# Side-chain replacements in a minibinder against YqaF

The target is the HTH-type transcriptional regulator YqaF from Bacillota.

Target sequence: MNHKWLENIRKEKNMTHEAVAVQSKITRHYYTMIENGNRRPSVDVAKRIAAVLGFDWTLFFEQNSNESLQRKV

Starting minibinder sequence: SKEEVAKRLKKLIREVVKEGSPKLKKAGKIVVEIIDTAVKEEPDMSELELVKEIIKKMKYIATLPGFSPKDLALIKKIIEKMIEIAKEVEASQ

Structure prediction before any mutation:
């Protein structure tokens, strides 16, 4: 599971993993695992990251493609 | 336990930042929330890993602009005491 979209958004905002993690109030390790696709965030953490980086937090959960782009459900 | 270590880290932060600027107090609240989230959502993180991650966070915060020399001294005090906690945790293994 690859979160290239998340990496792109972070780099567009010129922020490091540490900067995003601090602003999202999580450890750097947790953020790095999330961006690398090794860990899916909780809804609470997803909302924090999305608020920091300016995207819709539900994007974290659309990547679970068994129902691809059933995004409204 | 990790919960006991987290409680020690949070108590330390809260006590030391009382003497700091509003900016340092805000940073302290952020780190307390980081600790709480780590305990809740990173169950595979050990006690020692938690302390080390929070030490790294405190060091990162010290690099941010806007802290007075007094604030930086308080951050250093927190880091030194957290290193002592890390040694105690490591010794108990």
């Amino acid at each position: 599971m690859n979160h290239k979209w998340l990496e792109n958004i972070r780099k567009e905002k010129n922020m490091t993993h540490e900067a995003v993690a601090v602003q999202s109030k999580i450890t750097r390790h947790y953020y790095t695992m999330i961006e690398n696709g090794n860990r899916r965030p909780s809804v609470d953490v997803a909302k924090r990251i999305a608020a920091v980086l300016g995207f819709d937090w539900t994007l974290f959960f659309e990547q679970n493609s068994n129902e691809s782009l059933q995004r409204k459900v | 336990s990790k919960e006991e270590v987290a409680k020690r880290l949070k108590k330390l932060i809260r006590e030391v930042v009382k003497e700091g600027s509003p900016k340092l107090k805000k940073a302290g609240k952020i780190v307390v929330e980081i600790i709480d989230t780590a305990v809740k959502e990173e169950p595979d993180m050990s006690e020692l890993e938690l302390v080390k991650e929070i030490i790294k966070k405190m060091k990162y915060i010290a690099t941010l602009p806007g802290f007075s020399p007094k604030d930086l001294a308080l951050i250093k005090k927190i880091i030194e005491k957290m290193i002592e906690i890390a040694k105690e945790v490591e010794a108990s293994q």

All structures and effects on binding described here are computational predictions, not measurements.

## Binder helix 2 against target residues 25 to 27

The first step is Ile34Tyr. In the starting design, binder Ile34 sits in helix 2 and rests against a target loop formed by Lys25, Ile26 and Thr27. Predicted affinity falls sharply, and the parent sequence is kept. The variant has no reliably modelled binding position, so its contacts are unknown, but an aromatic ring may be too large to fit against this loop.

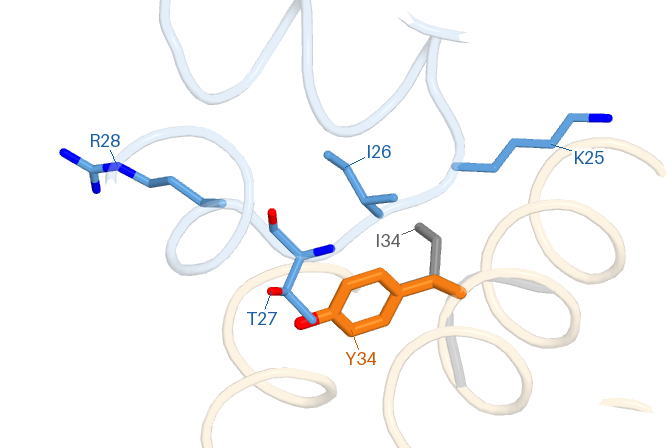
Ile34Tyr overlaid on the parent pose near target Lys25, Ile26 and Thr27, with the old side chain gray, the new one orange and target residues blue. Here and below, any dashes link polar atoms that lie close in one sampled model; the text goes by what most predictions agree on, which may be fewer bonds.

Ile34Gln replaces the same isoleucine, with its contacts to target Lys25, Ile26 and Thr27, by a flexible polar residue. The result is a large predicted loss, again without a trustworthy structure of the complex. Glutamine and tyrosine both reach farther than isoleucine and lack its branch at the beta carbon, which suggests that the site prefers a compact shape.

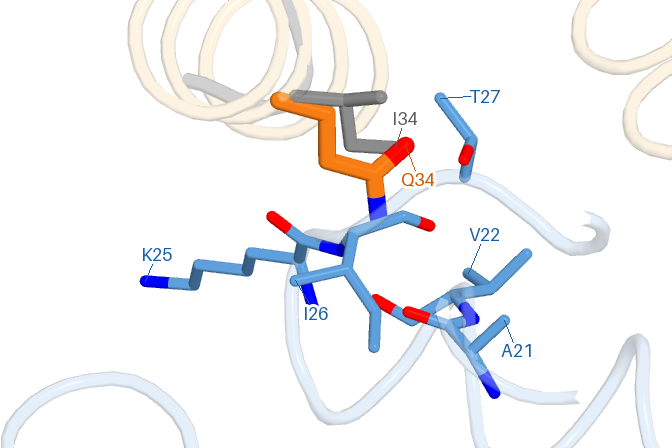
Ile34Gln overlaid on the parent pose, beside target Val22, Lys25, Ile26 and Thr27.

## Charged residues on the binder's helices and connecting loop

Glu53Asp shortens an acidic side chain in binder helix 3 that touches target Thr27. Predicted affinity is essentially unchanged, and the replacement is not adopted. Asp53 still meets Thr27 and adds a hydrogen bond to the backbone of target Arg28. Binder Glu42 and Met45 gain contacts nearby, while binder Lys57 loses its packing against target Glu18. Either acid appears to fit.

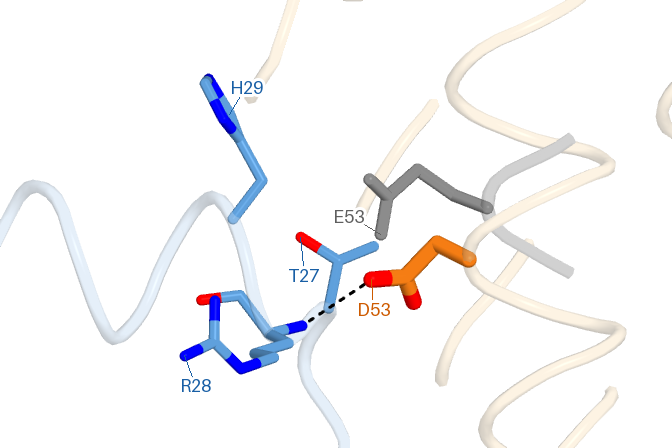
Glu53Asp with target Thr27, Arg28 and His29.

Glu41Arg reverses a charge in helix 2. Binder Glu41 lies against target Tyr30, hydrogen bonds to Tyr30 and Ser42, and has a backbone hydrogen bond with Arg39, but it is also close to the negative charge of target Asp44. The replacement is predicted to impair binding severely, and no dependable pose emerges. Any attraction between arginine and Asp44 seems to be outweighed by losing the carboxylate, which can accept hydrogen bonds from the target's hydroxyl groups.

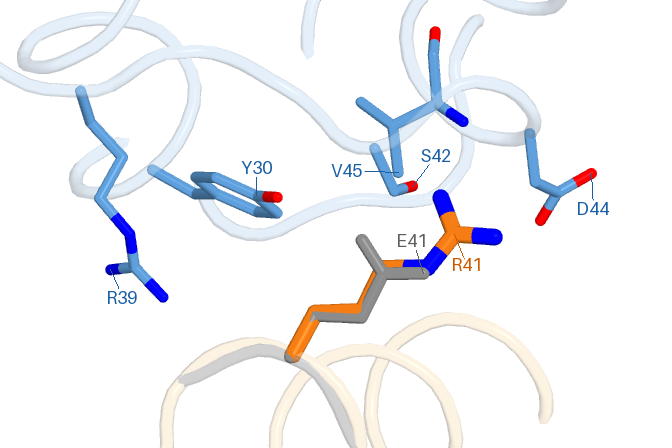
Glu41Arg overlaid on the parent pose, among target Tyr30, Arg39, Ser42 and Asp44.

In the loop after helix 2, Glu42Ser replaces a binder glutamate that hydrogen bonds to target Thr27 and leans on Tyr30. Predicted affinity drops steeply, and the binder's placement becomes uncertain. Serine can form hydrogen bonds too, but it is probably too short to reach the same partners.

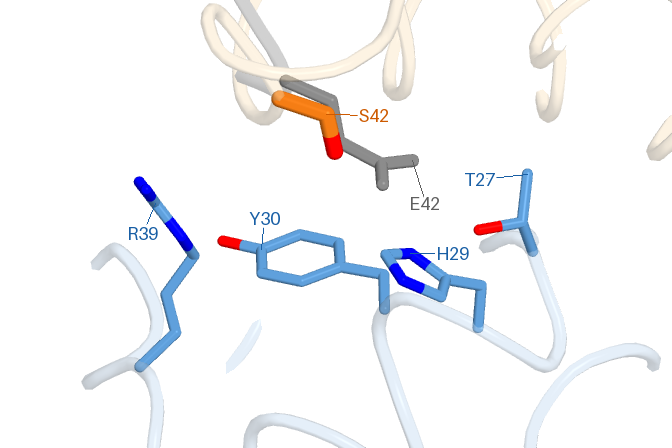
Glu42Ser near target Thr27, His29, Tyr30 and Arg39.

Glu42Asp keeps the charge of that glutamate beside target Thr27 and Tyr30, removing only a methylene group. This too brings a large predicted loss and leaves the pose unresolved. Charge alone is apparently insufficient, and both replacements point to a need for length at position 42.

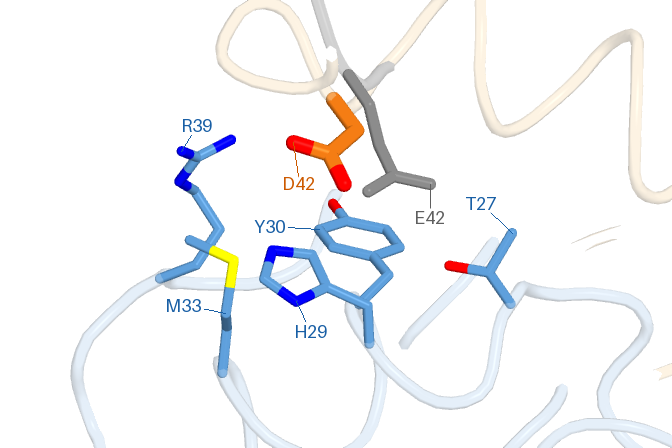
Glu42Asp with target Thr27, Tyr30, Met33 and Arg39.

Lys40Glu reverses the charge of a binder helix 2 residue that has no consistent contact with the target. It is expected to reduce affinity, so lysine stays. Glu40 makes no lasting contact either, and binder Lys57 loses its packing against target Glu18. That also happened without penalty in Glu53Asp, so the contacts do not explain the result. Repulsion from target Asp44 is one possibility.

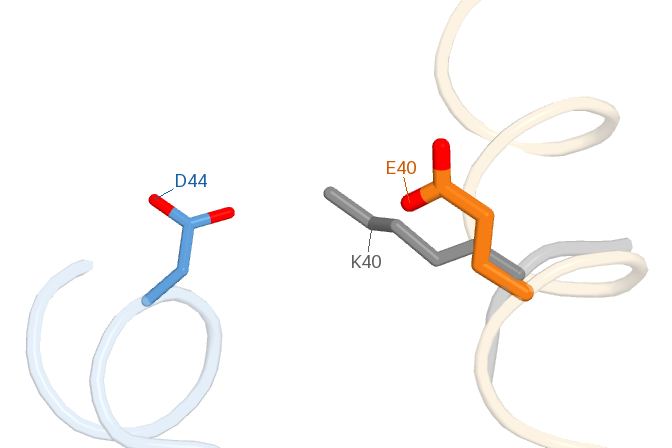
Lys40Glu and target Asp44.

## The target surface from Glu18 to Tyr30

Ile34Thr puts a smaller, hydroxyl-bearing side chain where the binder's isoleucine meets target Lys25, Ile26 and Thr27. Predicted affinity rises, and this variant becomes the parent sequence. Thr34 touches the same loop residues, binder Ile30 picks up target Val22, and binder Lys57 loses its packing against Glu18. Unlike tyrosine or glutamine, threonine preserves the beta branch, and its reduced bulk may let helix 2 settle more comfortably against a partly polar loop.

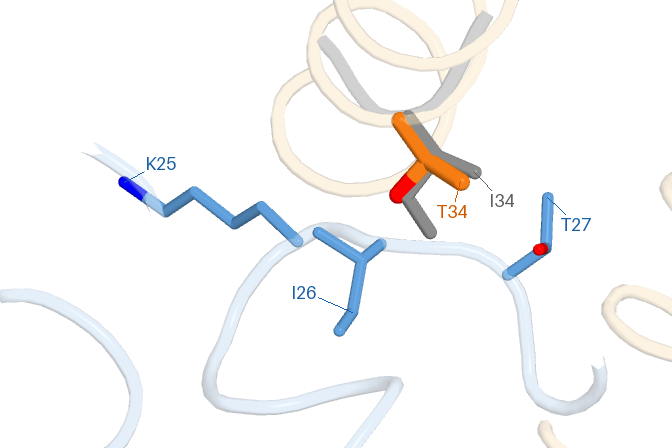
Ile34Thr against target Lys25, Ile26 and Thr27.

The next step, Glu42Met, exchanges the binder glutamate that contacts target Thr27 and Tyr30 for a nonpolar residue of similar length. There is a predicted loss, and glutamate is retained. Met42 lies against Tyr30 and Arg39 but gives up the hydrogen bond to Thr27, and the salt bridge between binder Glu33 and target Arg48 disappears. Taken with the serine and aspartate variants, this suggests that the position needs both reach and a polar tip.

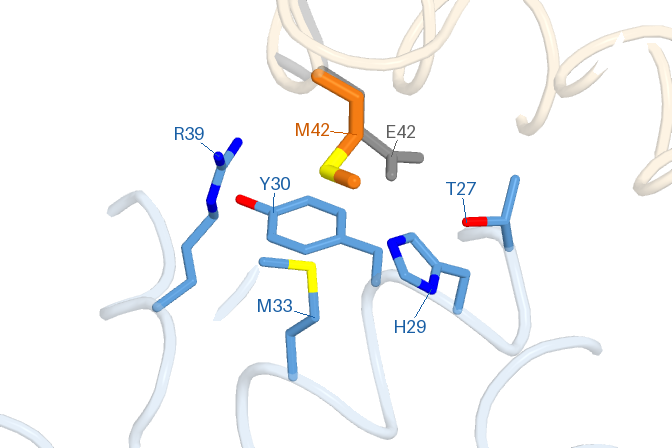
Glu42Met among target Thr27, Tyr30, Met33 and Arg39.

Lys57Ala trims a binder helix 3 side chain that forms a salt bridge with target Glu18, touches Val22 and hydrogen bonds to the backbone of Ile26. The replacement is predicted to improve binding and joins Ile34Thr in the parent sequence. Ala57 only grazes Glu18 and Val22. However, binder Met45 now reaches target His29, and binder Glu53 hydrogen bonds to the backbone of Arg28 and His29. Removing the long lysine may let helix 3 seat better, a reminder that a residue with attractive contacts can still hinder its neighbours.

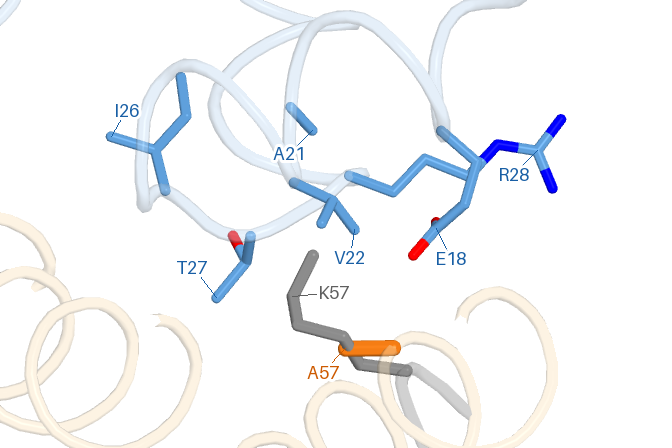
Lys57Ala facing target Glu18, Val22, Ile26 and Arg28.

On this parent, Thr34Tyr places an aromatic ring at the binder's contact with target Lys25, Ile26 and Thr27. Predicted affinity falls a long way, and the complex cannot be modelled with any certainty. Tyrosine fares poorly in both backgrounds, which supports the idea that space at position 34 is limited.

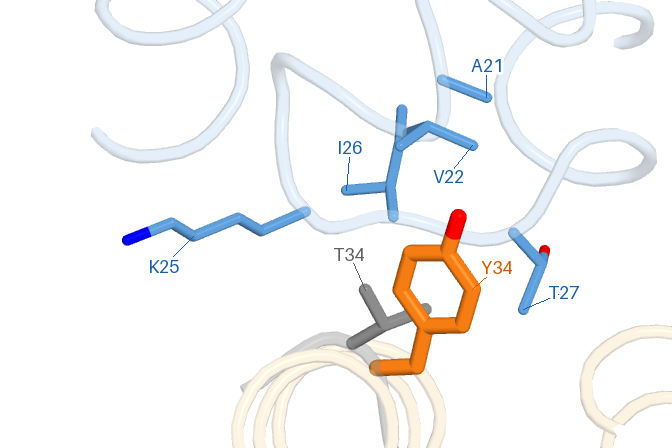
Thr34Tyr beside target Val22, Lys25, Ile26 and Thr27.

## The flanking patches around target Ser42 and Val22

Glu41Tyr replaces the binder glutamate that hydrogen bonds to target Tyr30 and Ser42 and has a backbone hydrogen bond with Arg39. The step is expected to reduce affinity and is not carried forward. Tyr41 makes packing contacts with target Tyr30, Ser42 and Val45, and binder Thr37 gains a hydrogen bond to the backbone of target Lys25, but the hydrogen bonds at position 41 are gone. As with arginine, removing the negative charge near Asp44 does not seem to repay their loss.

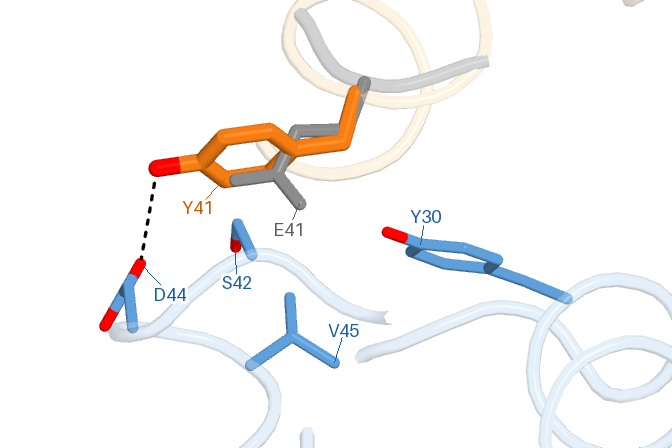
Glu41Tyr with target Tyr30, Ser42, Asp44 and Val45.

Tyr60Asn removes a ring in binder helix 3 that covers Glu18, Ala19 and Val22 on a target helix. Predicted affinity falls, so tyrosine remains. Asn60 still touches Glu18 and Val22 but misses Ala19, and binder Met45 loses contact with target His29. A small polar amide probably covers this partly nonpolar patch less well than a broad ring.

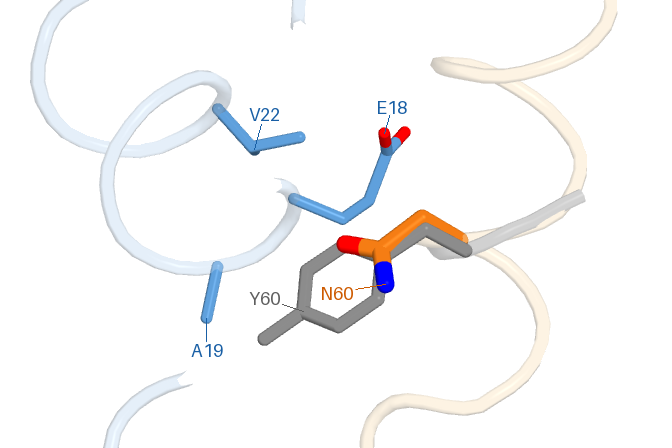
Tyr60Asn opposite target Glu18, Ala19 and Val22.

Ile30Thr makes a binder helix 2 residue that rests on target Lys25 smaller and more polar. Predicted binding stays about level, and the parent sequence is unchanged. Thr30 has only glancing contact with target Val22 and Lys25, so the isoleucine's packing here probably contributes little. The exchange that helps at position 34 is thus no general recipe.

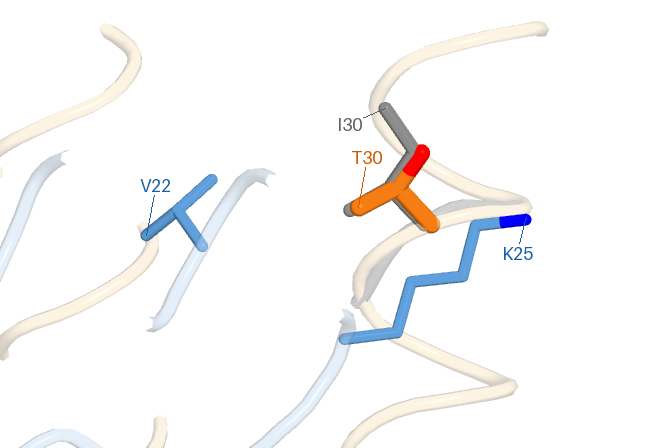
Ile30Thr near target Val22 and Lys25.

## The region around target Thr27 and the interface rim

Glu53Phe replaces a binder glutamate that now lies against target Thr27 and His29 and hydrogen bonds to the backbone of Arg28 and His29. A large predicted loss follows. Phe53 keeps the packing against Thr27 and His29, but its ring cannot make those hydrogen bonds. The likely cost is leaving the target's backbone amides without a polar partner.

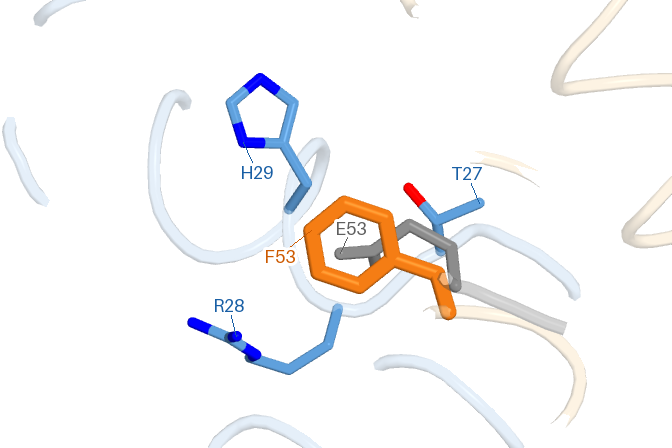
Glu53Phe with target Thr27, Arg28 and His29.

Thr34Ile restores the binder's original residue at the contact with target Lys25, Ile26 and Thr27, while keeping Ala57. It is predicted to impair binding greatly, and threonine stays. The modelled binder takes a different pose, with Ile34 against target Trp57 and Phe61. Because this variant is simply the starting design with Lys57Ala, the result suggests that the benefit of alanine depends on having Thr34.

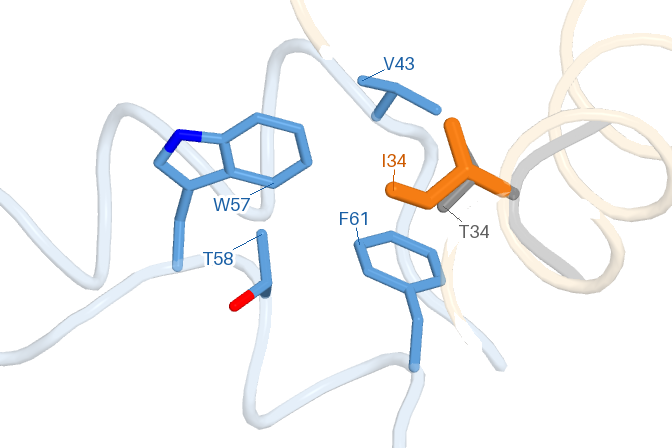
Thr34Ile with the parent binder overlaid on the new pose, near target Val43, Trp57, Thr58 and Phe61.

Pro65Lys changes a binder loop residue that makes no persistent contact with the target. Predicted affinity holds roughly steady, and the replacement is left out. Lys65 also finds no regular partner, and binder Ile61 loses its contact with target Val22 at no evident cost. Position 65 is probably too far from the interface to matter much.

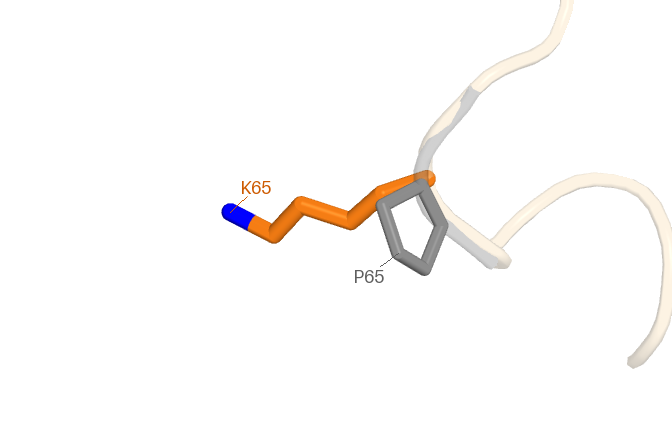
Pro65Lys, with no target residue close enough to be drawn.

Glu53Tyr offers a ring with a hydroxyl group in place of the binder glutamate that touches target Thr27 and His29 and bonds to the backbone of Arg28 and His29. Predicted affinity drops markedly. Tyr53 contacts Thr27 and Arg28 without those hydrogen bonds, while binder Thr34 loses target Thr27 and binder Met45 loses target His29. Since aspartate was tolerated in the starting design and neither aromatic residue is tolerated here, this site appears to favor a carboxylate of modest size.

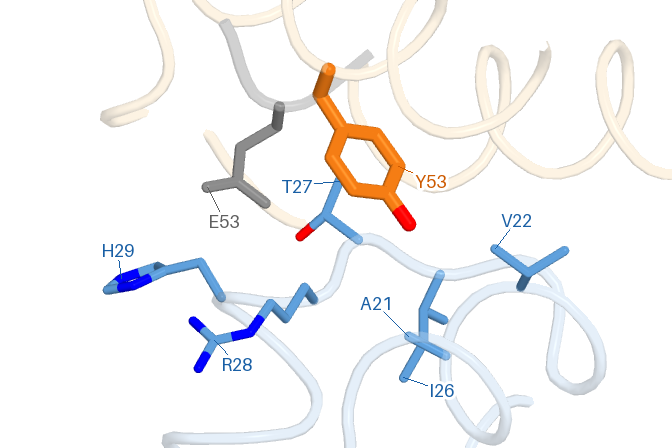
Glu53Tyr beside target Ile26, Thr27, Arg28 and His29.

Glu33Gln neutralizes a binder helix 2 residue that lies alongside target Lys25 and forms a salt bridge with it. No appreciable change in affinity is predicted, and the parent sequence stands. Gln33 keeps the packing contact without the salt bridge. The ion pair seems to add little, as is common for charges that water can readily solvate.

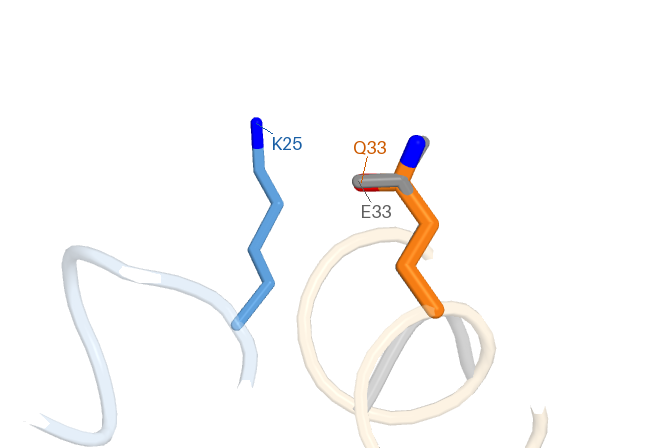
Glu33Gln next to target Lys25.

## The whole interface

The best design overall is Ile34Thr/Lys57Ala, with a large predicted gain over the starting design and an interface that is modelled with confidence.

Final sequence: SKEEVAKRLKKLIREVVKEGSPKLKKAGKIVVETIDTAVKEEPDMSELELVKEIIKAMKYIATLPGFSPKDLALIKKIIEKMIEIAKEVEASQ

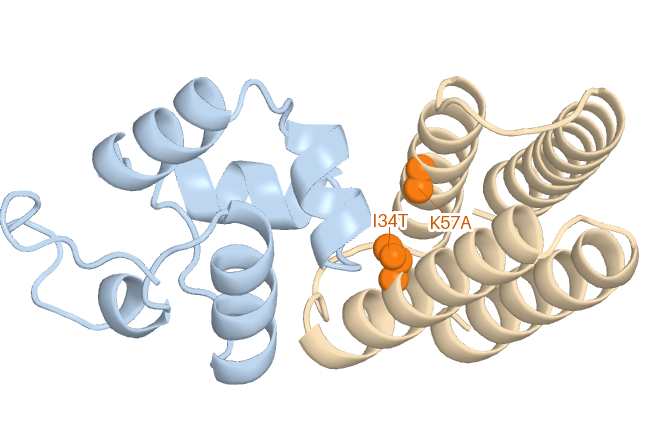
The final complex, with the target pale blue, the binder pale orange and the Ile34Thr/Lys57Ala side chains as orange spheres.

Against YqaF, the predictions favor a compact, beta-branched threonine at binder position 34, facing the target loop from Lys25 to Thr27, together with a small alanine at position 57. These are best kept as a pair, because alanine with the original isoleucine gives a different pose and much weaker predicted binding.

Around them, the predictions favor acidic side chains that make hydrogen bonds. Binder Glu41 engages target Tyr30 and Ser42, Glu42 has the length to reach target Thr27, and Glu53 meets the target backbone at Arg28 and His29. A broad ring at binder position 60 suits the target patch of Glu18, Ala19 and Val22. Binder Thr37 and Met45 also contact the target, though their importance is untested, while positions 30, 33 and 65 each tolerate the replacement tried.

The changes that the predictions argue against are long or bulky residues at binder position 34, arginine or tyrosine at 41, short or nonpolar residues at 42, aromatic rings at 53, a small amide at 60 and an added negative charge at 40.